Shaping a minibinder against the Borreliella REV protein

The starting design was a 64-residue minibinder whose two helices, joined by a loop, lay against a largely helical face of the REV protein from Borreliella.

Target sequence, possibly a single domain: MTERLKDVDNAELKEKISKLQRLFQDKLAAKLAALKQAKQKIEGITDSDTSTAKSKIWAESKLVGATIKFSGSNSAGKGTEMSKEAVEQINKIIKCLEEGTN

Starting binder: SLEERIEEFERALRLFDRRWDAFLRAAREGGNPDEGVAEEVDRLFRDVVRRFPRLMEAARRAAA

In silico complex, binder last:
Amino acid sequence: MTERLKDVDNAELKEKISKLQRLFQDKLAAKLAALKQAKQKIEGITDSDTSTAKSKIWAESKLVGATIKFSGSNSAGKGTEMSKEAVEQINKIIKCLEEGTN
Amino acid sequence: SLEERIEEFERALRLFDRRWDAFLRAAREGGNPDEGVAEEVDRLFRDVVRRFPRLMEAARRAAA
């Protein structure tokens, strides 16, 4: 009867793994979608937004739990330059997540 | 053991899920989200991502 108990335990473990895998994939997909949405909003930042660009980028990146770093130059660039720097970092995160799960 | 690997992964995933949900609620309610909290959520998620292939490898070995 030991074999029957082992078979039940194996099936229970397989189901638990399958449920965890599904939950993880759902959270990963939601995270990727949120990152892509934040990227789109940041891409809409123009030079007329320069004075608020960092604040807007920071707000969008925080909504998705992404950390964005700027180069630290005292002569902060225009809004489009800050936008490009942030988008580049978000693209790296997206690529890392997509490649790390394959 | 595989059971230990499963429990470790589940705990990491649930911690991330709770922290992320709490963070999103706070940010949506008009707060200025703290940079340290955002970094913590990112670290927790990256930990889950790192653990997932290790769990699947352990599961494959146990089935062999």

Every structure here was computed, and every verdict on binding was drawn from those predictions without any measurement.

Along the binder's first helix, I6, F9 and L13 covered a hydrophobic strip that included target I17, L20 and F24, while W20 rested on target A30 and K31. The second helix brought V48, V49 and F52 around target F24 and set F45 against target L28, K31 and L97. Each candidate was made from, and compared with, the incumbent, the best design up to that point.

The first candidate, A38V+F52Y, was predicted to be advantageous. In the second helix, valine kept alanine's contact with target K62 and also reached G65 in a target loop. Tyrosine preserved the ring's packing on target Q21 and F24 while adding hydrogen bonds to target Q21 and Q25. Either substitution could have supplied the gain, and both were carried forward.

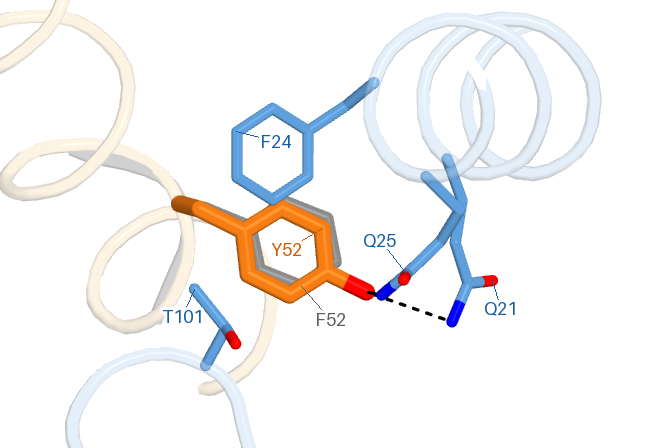
F52Y beside target Q21, F24 and Q25, with the old side chain in gray, the new one in orange and target residues in blue. Only one of the repeated predictions is pictured each time, with dashes for its possible hydrogen bonds; some don't hold up in repeat predictions, and the text doesn't count them.

W20S+V48K was predicted to be severely damaging. The tryptophan had been lying against target V64 and G65, whereas serine found no lasting partner. Lysine at 48 only grazed target F24, where valine had packed. Lost hydrophobic contact on both helices was the likely cost.

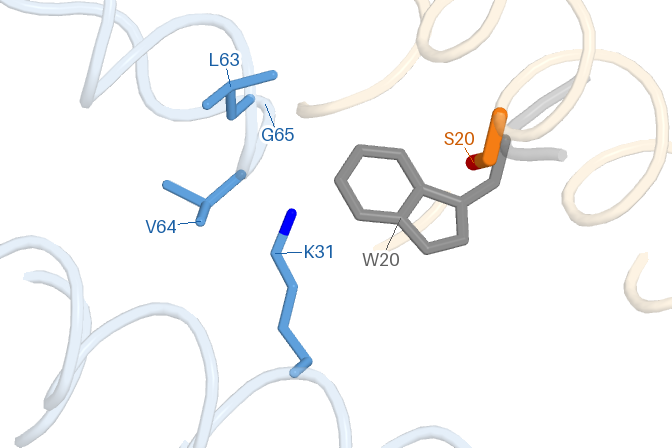
W20S near target K31, L63, V64 and G65.

Heavy damage was also predicted for I6T+F9I, both in the first helix. Threonine retained isoleucine's neighbors, target L13, K16 and I17, but brought a hydroxyl to a mostly oily patch. Isoleucine at 9 held on to target L20 and lost target F24, suggesting that the aromatic ring's reach mattered.

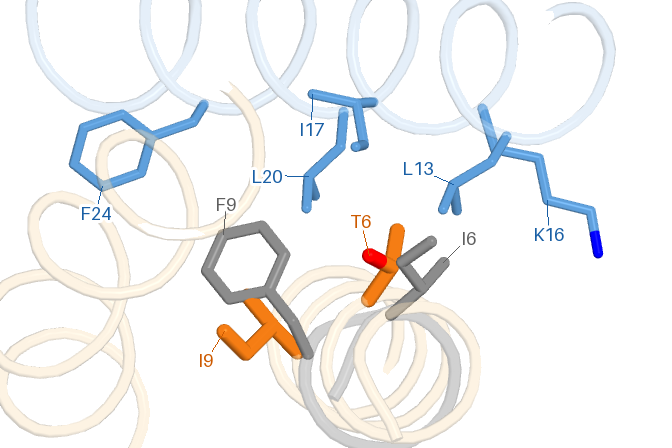
I6T+F9I with target L13, K16, I17, L20 and F24.

P33D+V49Q came out as damaging in the prediction. In the binder's loop, aspartate traded a backbone hydrogen bond to target K62 for packing and a salt bridge with that residue. Glutamine at 49 gave up valine's steady contact with target F24 and L97, perhaps a greater loss than the new charge pair could repay.

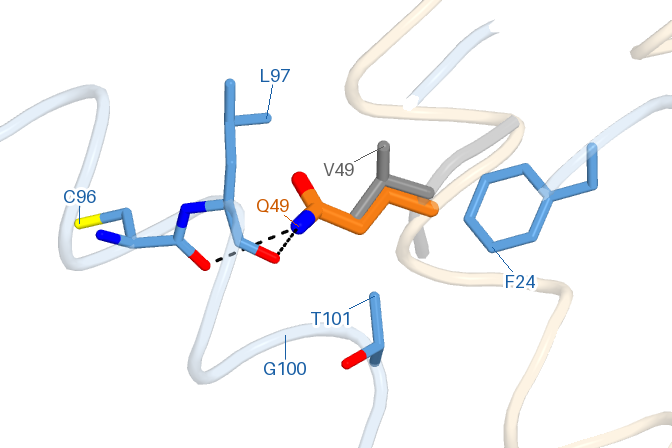
V49Q among target F24, C96, L97, G100 and T101.

I6Y+Y52H was likewise predicted to be damaging. The bulkier tyrosine at 6 left target L13 and picked up target L5 and L20. Histidine at 52 stayed on target F24 but lacked the hydrogen bonds to target Q21 and Q25, possibly because it was too short to reach them.

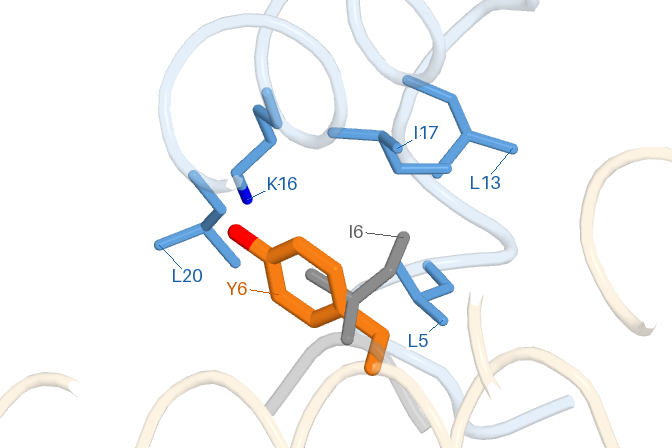
I6Y with target L5, L13, K16, I17 and L20.

I6L+L24I was predicted to be tolerated, with no real change, so the incumbent stayed. Leucine at 6 dropped target L13 but still covered target K16 and I17, and binder position 24 only brushed target L63 with either side chain. Exchanging hydrophobic residues of equal size apparently preserved what mattered.

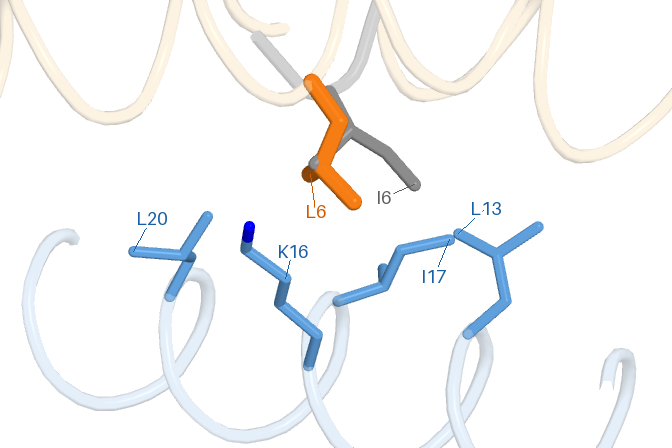
I6L beside target L13, K16, I17 and L20.

For F23D+M56T, the predicted effect was severely damaging. Aspartate in the first helix lost phenylalanine's packing on target K62, and the binder shifted position. Threonine in the second helix now met target F24, but binder Y52 lost its hydrogen bond to target Q21 and binder W20 left target G65. The harm may have come from this wider rearrangement.

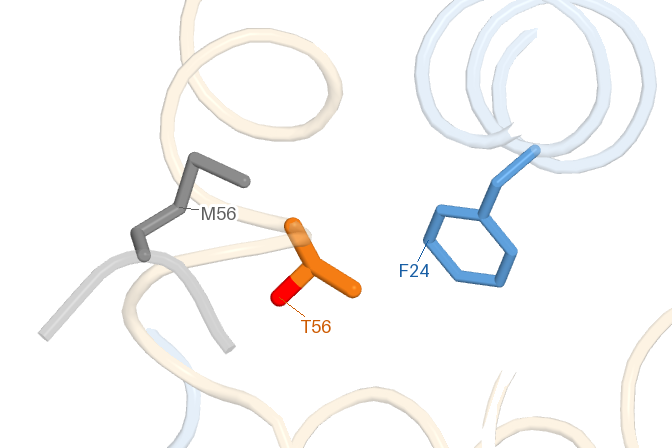
M56T and target F24, with the old binder laid onto the new pose.

P33G+V38D was predicted to be damaging. Glycine, far more flexible than proline, lost the loop's backbone hydrogen bond to target K62. Aspartate at 38 merely skimmed target G65, where valine had rested on both that residue and target K62. A carboxylate was probably ill suited to such close packing, even beside a lysine.

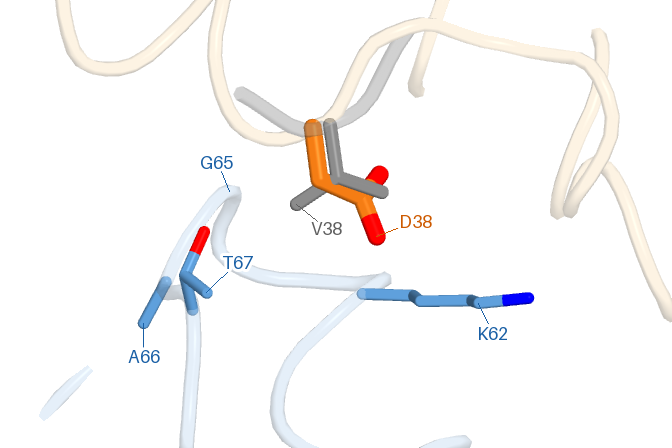
V38D near target K62, G65, A66 and T67.

L24K+A63L was predicted to be advantageous. Binder position 24 had hardly engaged the target, and lysine there made no stable contact. Near the end of the second helix, leucine reached target N10 and K14, which alanine had not. Extending the interface was a plausible source of the gain, though neither substitution was tested alone. This candidate became the incumbent.

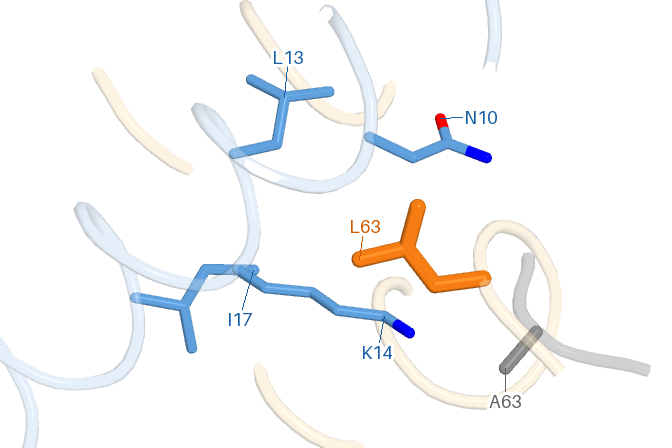
A63L with target N10, L13, K14 and I17.

The prediction rated L13I+F45M as damaging. Isoleucine at binder position 13 sat more firmly on target L23 and F24 than leucine had. Methionine at 45 kept target L28 and L97 but lost target K31, hinting that a flexible chain filled this site less well than a flat ring.

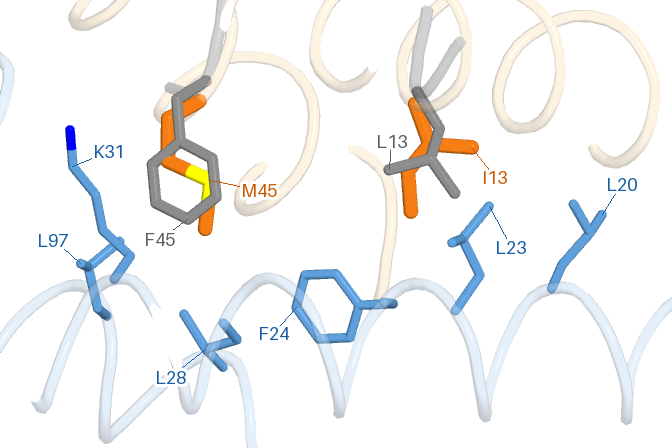
L13I+F45M among target L23, F24, L28, K31 and L97.

D17E+F23L emerged as advantageous in the prediction. The substituted residues' own contacts did not explain why: glutamate kept the salt bridge to target K27, and leucine kept the packing on target K62. Between them, binder W20 gained target A30 and K31 and a hydrogen bond to the backbone of target L63, so it may have settled better, although binder Y52 lost its bond to target Q25. Both substitutions joined the incumbent.

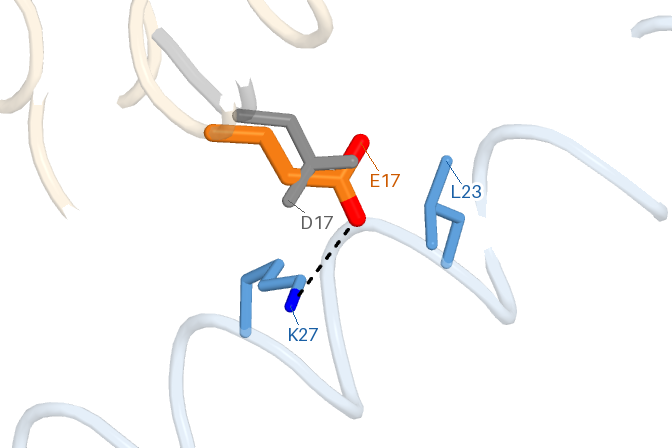
D17E beside target L23 and K27.

D42W+L63D was predicted to be highly damaging. Binder D42 had gripped the target loop, hydrogen bonding to the backbone at G65 and T67 and touching A66. Tryptophan lay on target K31 and I93 instead. Aspartate at binder position 63 exchanged packing on target N10, L13 and K14 for a salt bridge to that lysine. The new contacts seemed poor compensation for the old.

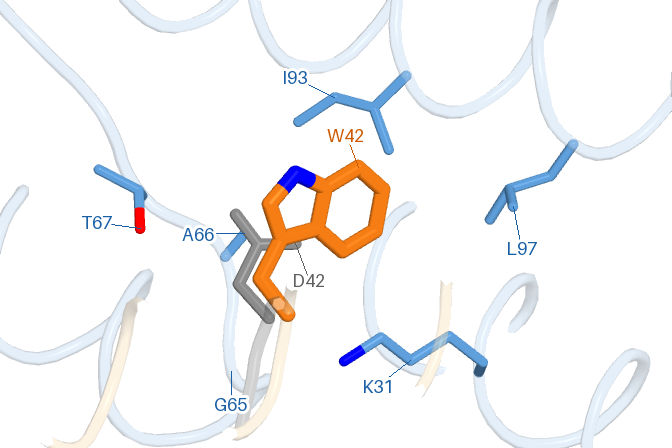
D42W with target K31, G65, A66, T67 and I93.

Severe damage was predicted for E3D+I6S. In the incumbent, E3 had leaned on target L13 and I6 on target I17. This candidate could not be placed reliably on the target, so its contacts were unknown. Shortening both side chains, and making position 6 polar, may have unseated the start of the first helix.

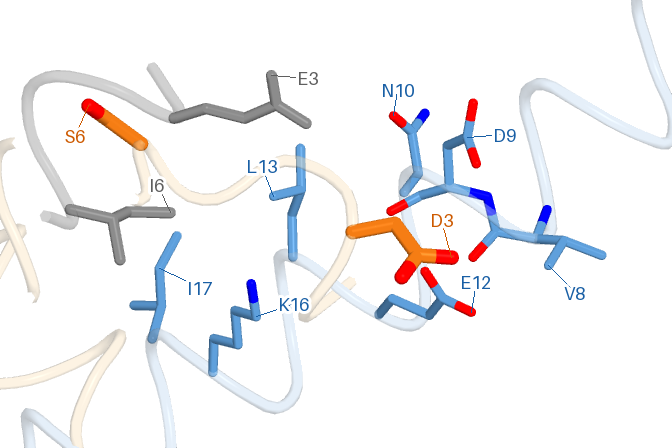
E3D+I6S laid onto the earlier design's pose, near target L13, K16 and I17.

L23E+Y52K was predicted to be damaging. Glutamate at binder position 23 still touched target K62 but formed no salt bridge with it. Lysine at 52 remained on target F24 while losing both packing and hydrogen bonding to target Q21, again suggesting that tyrosine's combination of ring and hydroxyl was useful.

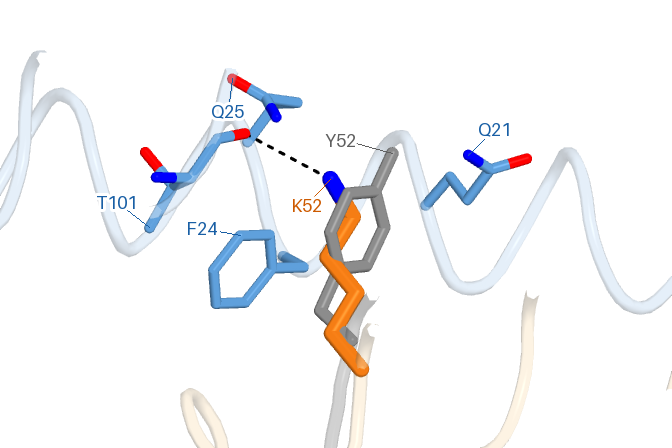
Y52K beside target Q21, F24 and Q25.

With E3R+Y52T, the predicted result was again damaging. Arginine kept the contact with target L13 and added salt bridges to target D9 and E12, while the small threonine held target F24 but let go of target Q21. Exposed salt bridges often contribute little, and these may not have offset the missing tyrosine.

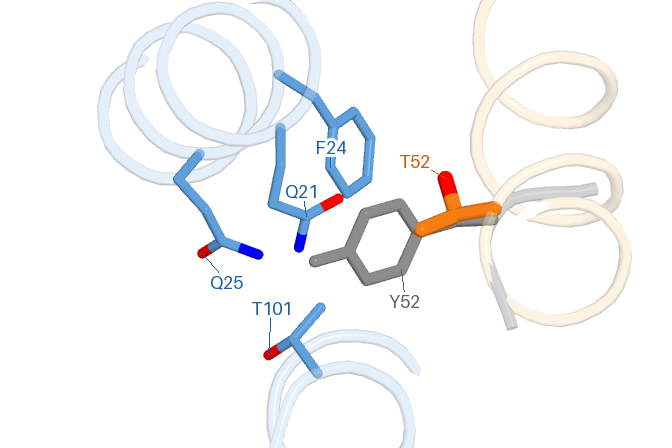
Y52T with target Q21, F24 and Q25.

I6N+F45Y was predicted to be strongly damaging. Asparagine made only glancing contact where isoleucine had packed on target I17, consistent with a need for a hydrophobic residue there. Tyrosine at 45 retained target K31 and L97, though a penalty for its added hydroxyl could not be excluded.

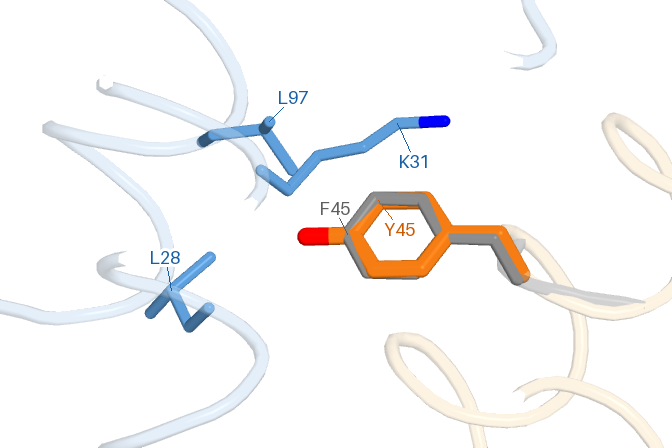
F45Y near target L28, K31 and L97.

E10Q+V48A was tolerated, predicted to be about level with the incumbent, and was not carried forward. Glutamine lay on target L20 just as glutamate had, so the charge at 10 appeared dispensable. Alanine at 48 largely withdrew from target F24, implying that valine's contact was not essential.

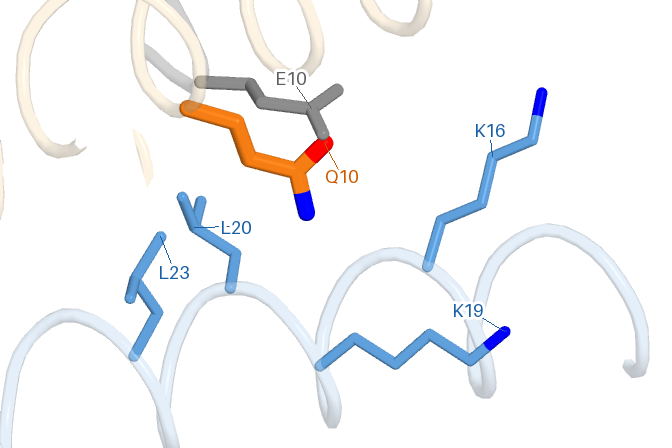
E10Q with target K16, K19, L20 and L23.

The prediction for V38H+D42Y was severely damaging. Valine had nestled among target W58, K62, G65 and A66, of which histidine kept only K62. Tyrosine at 42 moved to target I93 and gave up aspartate's hydrogen bonds to the target loop. As with D42W, bulk seemed to prevent a close fit there.

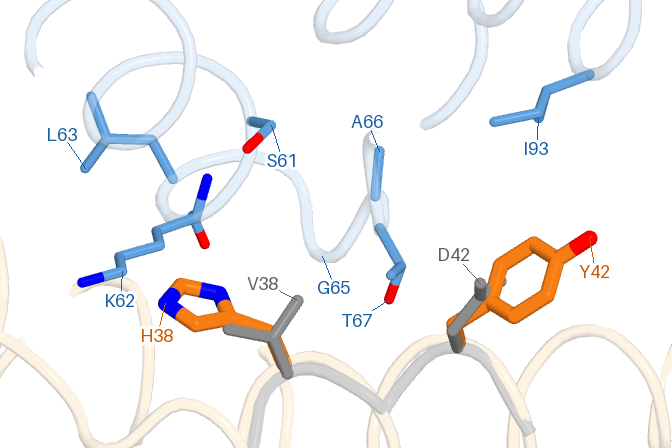
V38H+D42Y among target K62, G65, A66, T67 and I93.

W20D+V48H was predicted to be highly damaging. Tryptophan had packed against target A30, K31, A34 and V64 and hydrogen bonded to the backbone of target L63 and V64, and aspartate sustained none of this. Histidine at 48 scarcely reached target F24. Since a similar loss had been tolerated with alanine at 48, removing W20 was the likelier cause.

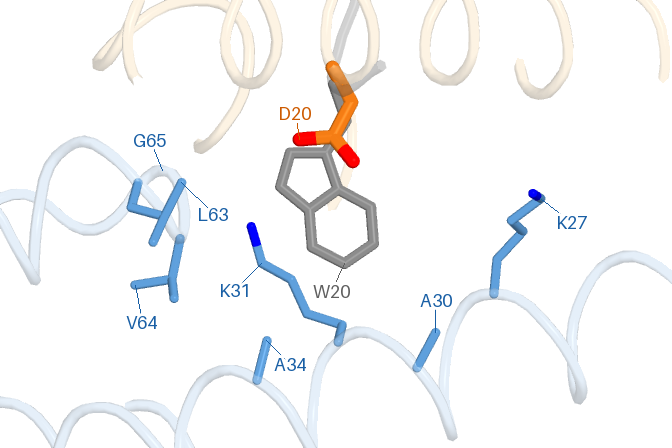
W20D near target A30, K31, A34, L63 and V64.

The best design overall carried D17E+F23L+L24K+A38V+F52Y+A63L. Together these substitutions were predicted to be strongly advantageous over the start, and the interface was modelled with confidence.

Final binder: SLEERIEEFERALRLFERRWDALKRAAREGGNPDEGVVEEVDRLFRDVVRRYPRLMEAARRALA

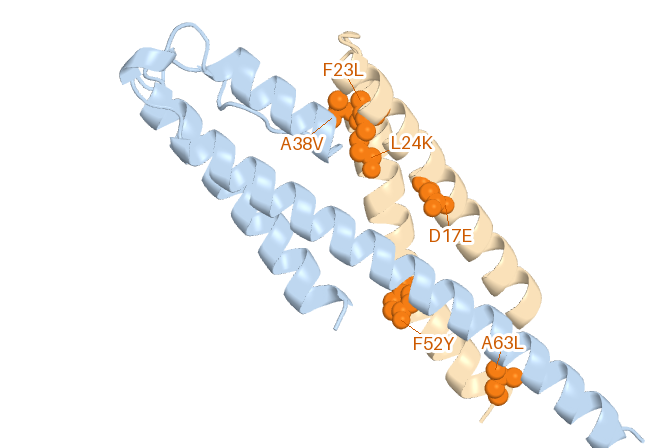
The whole final complex, with the target in pale blue, the binder in pale orange and side chains that differ from the start as orange spheres.

Because substitutions came in pairs, the preferences of single positions remained inferences. On the binder's first helix, the predictions favored isoleucine or leucine at 6 against target I17, phenylalanine at 9 over target L20 and F24, and tryptophan at 20 between target A30, K31 and V64. Beside these, they favored glutamate at 17 paired with target K27, together with a hydrophobic residue at 23 on target K62.

On the second helix, they favored a compact valine at 38 and aspartate at 42 against the target's G65 to T67 loop, phenylalanine at 45 and valine at 49 on target L97, and tyrosine at 52 to cover target F24 while bonding to target Q21. Leucine at binder position 63 extended the interface to target N10 and K14, while binder positions 10 and 24 allowed some latitude, as did 48 for alanine. The predictions disfavored small polar residues at 6 or 20, bulky rings at 38 or 42, and acids in place of the hydrophobic residues at 23, 38 or 63. New salt bridges did not rescue candidates that gave up this packing and hydrogen bonding.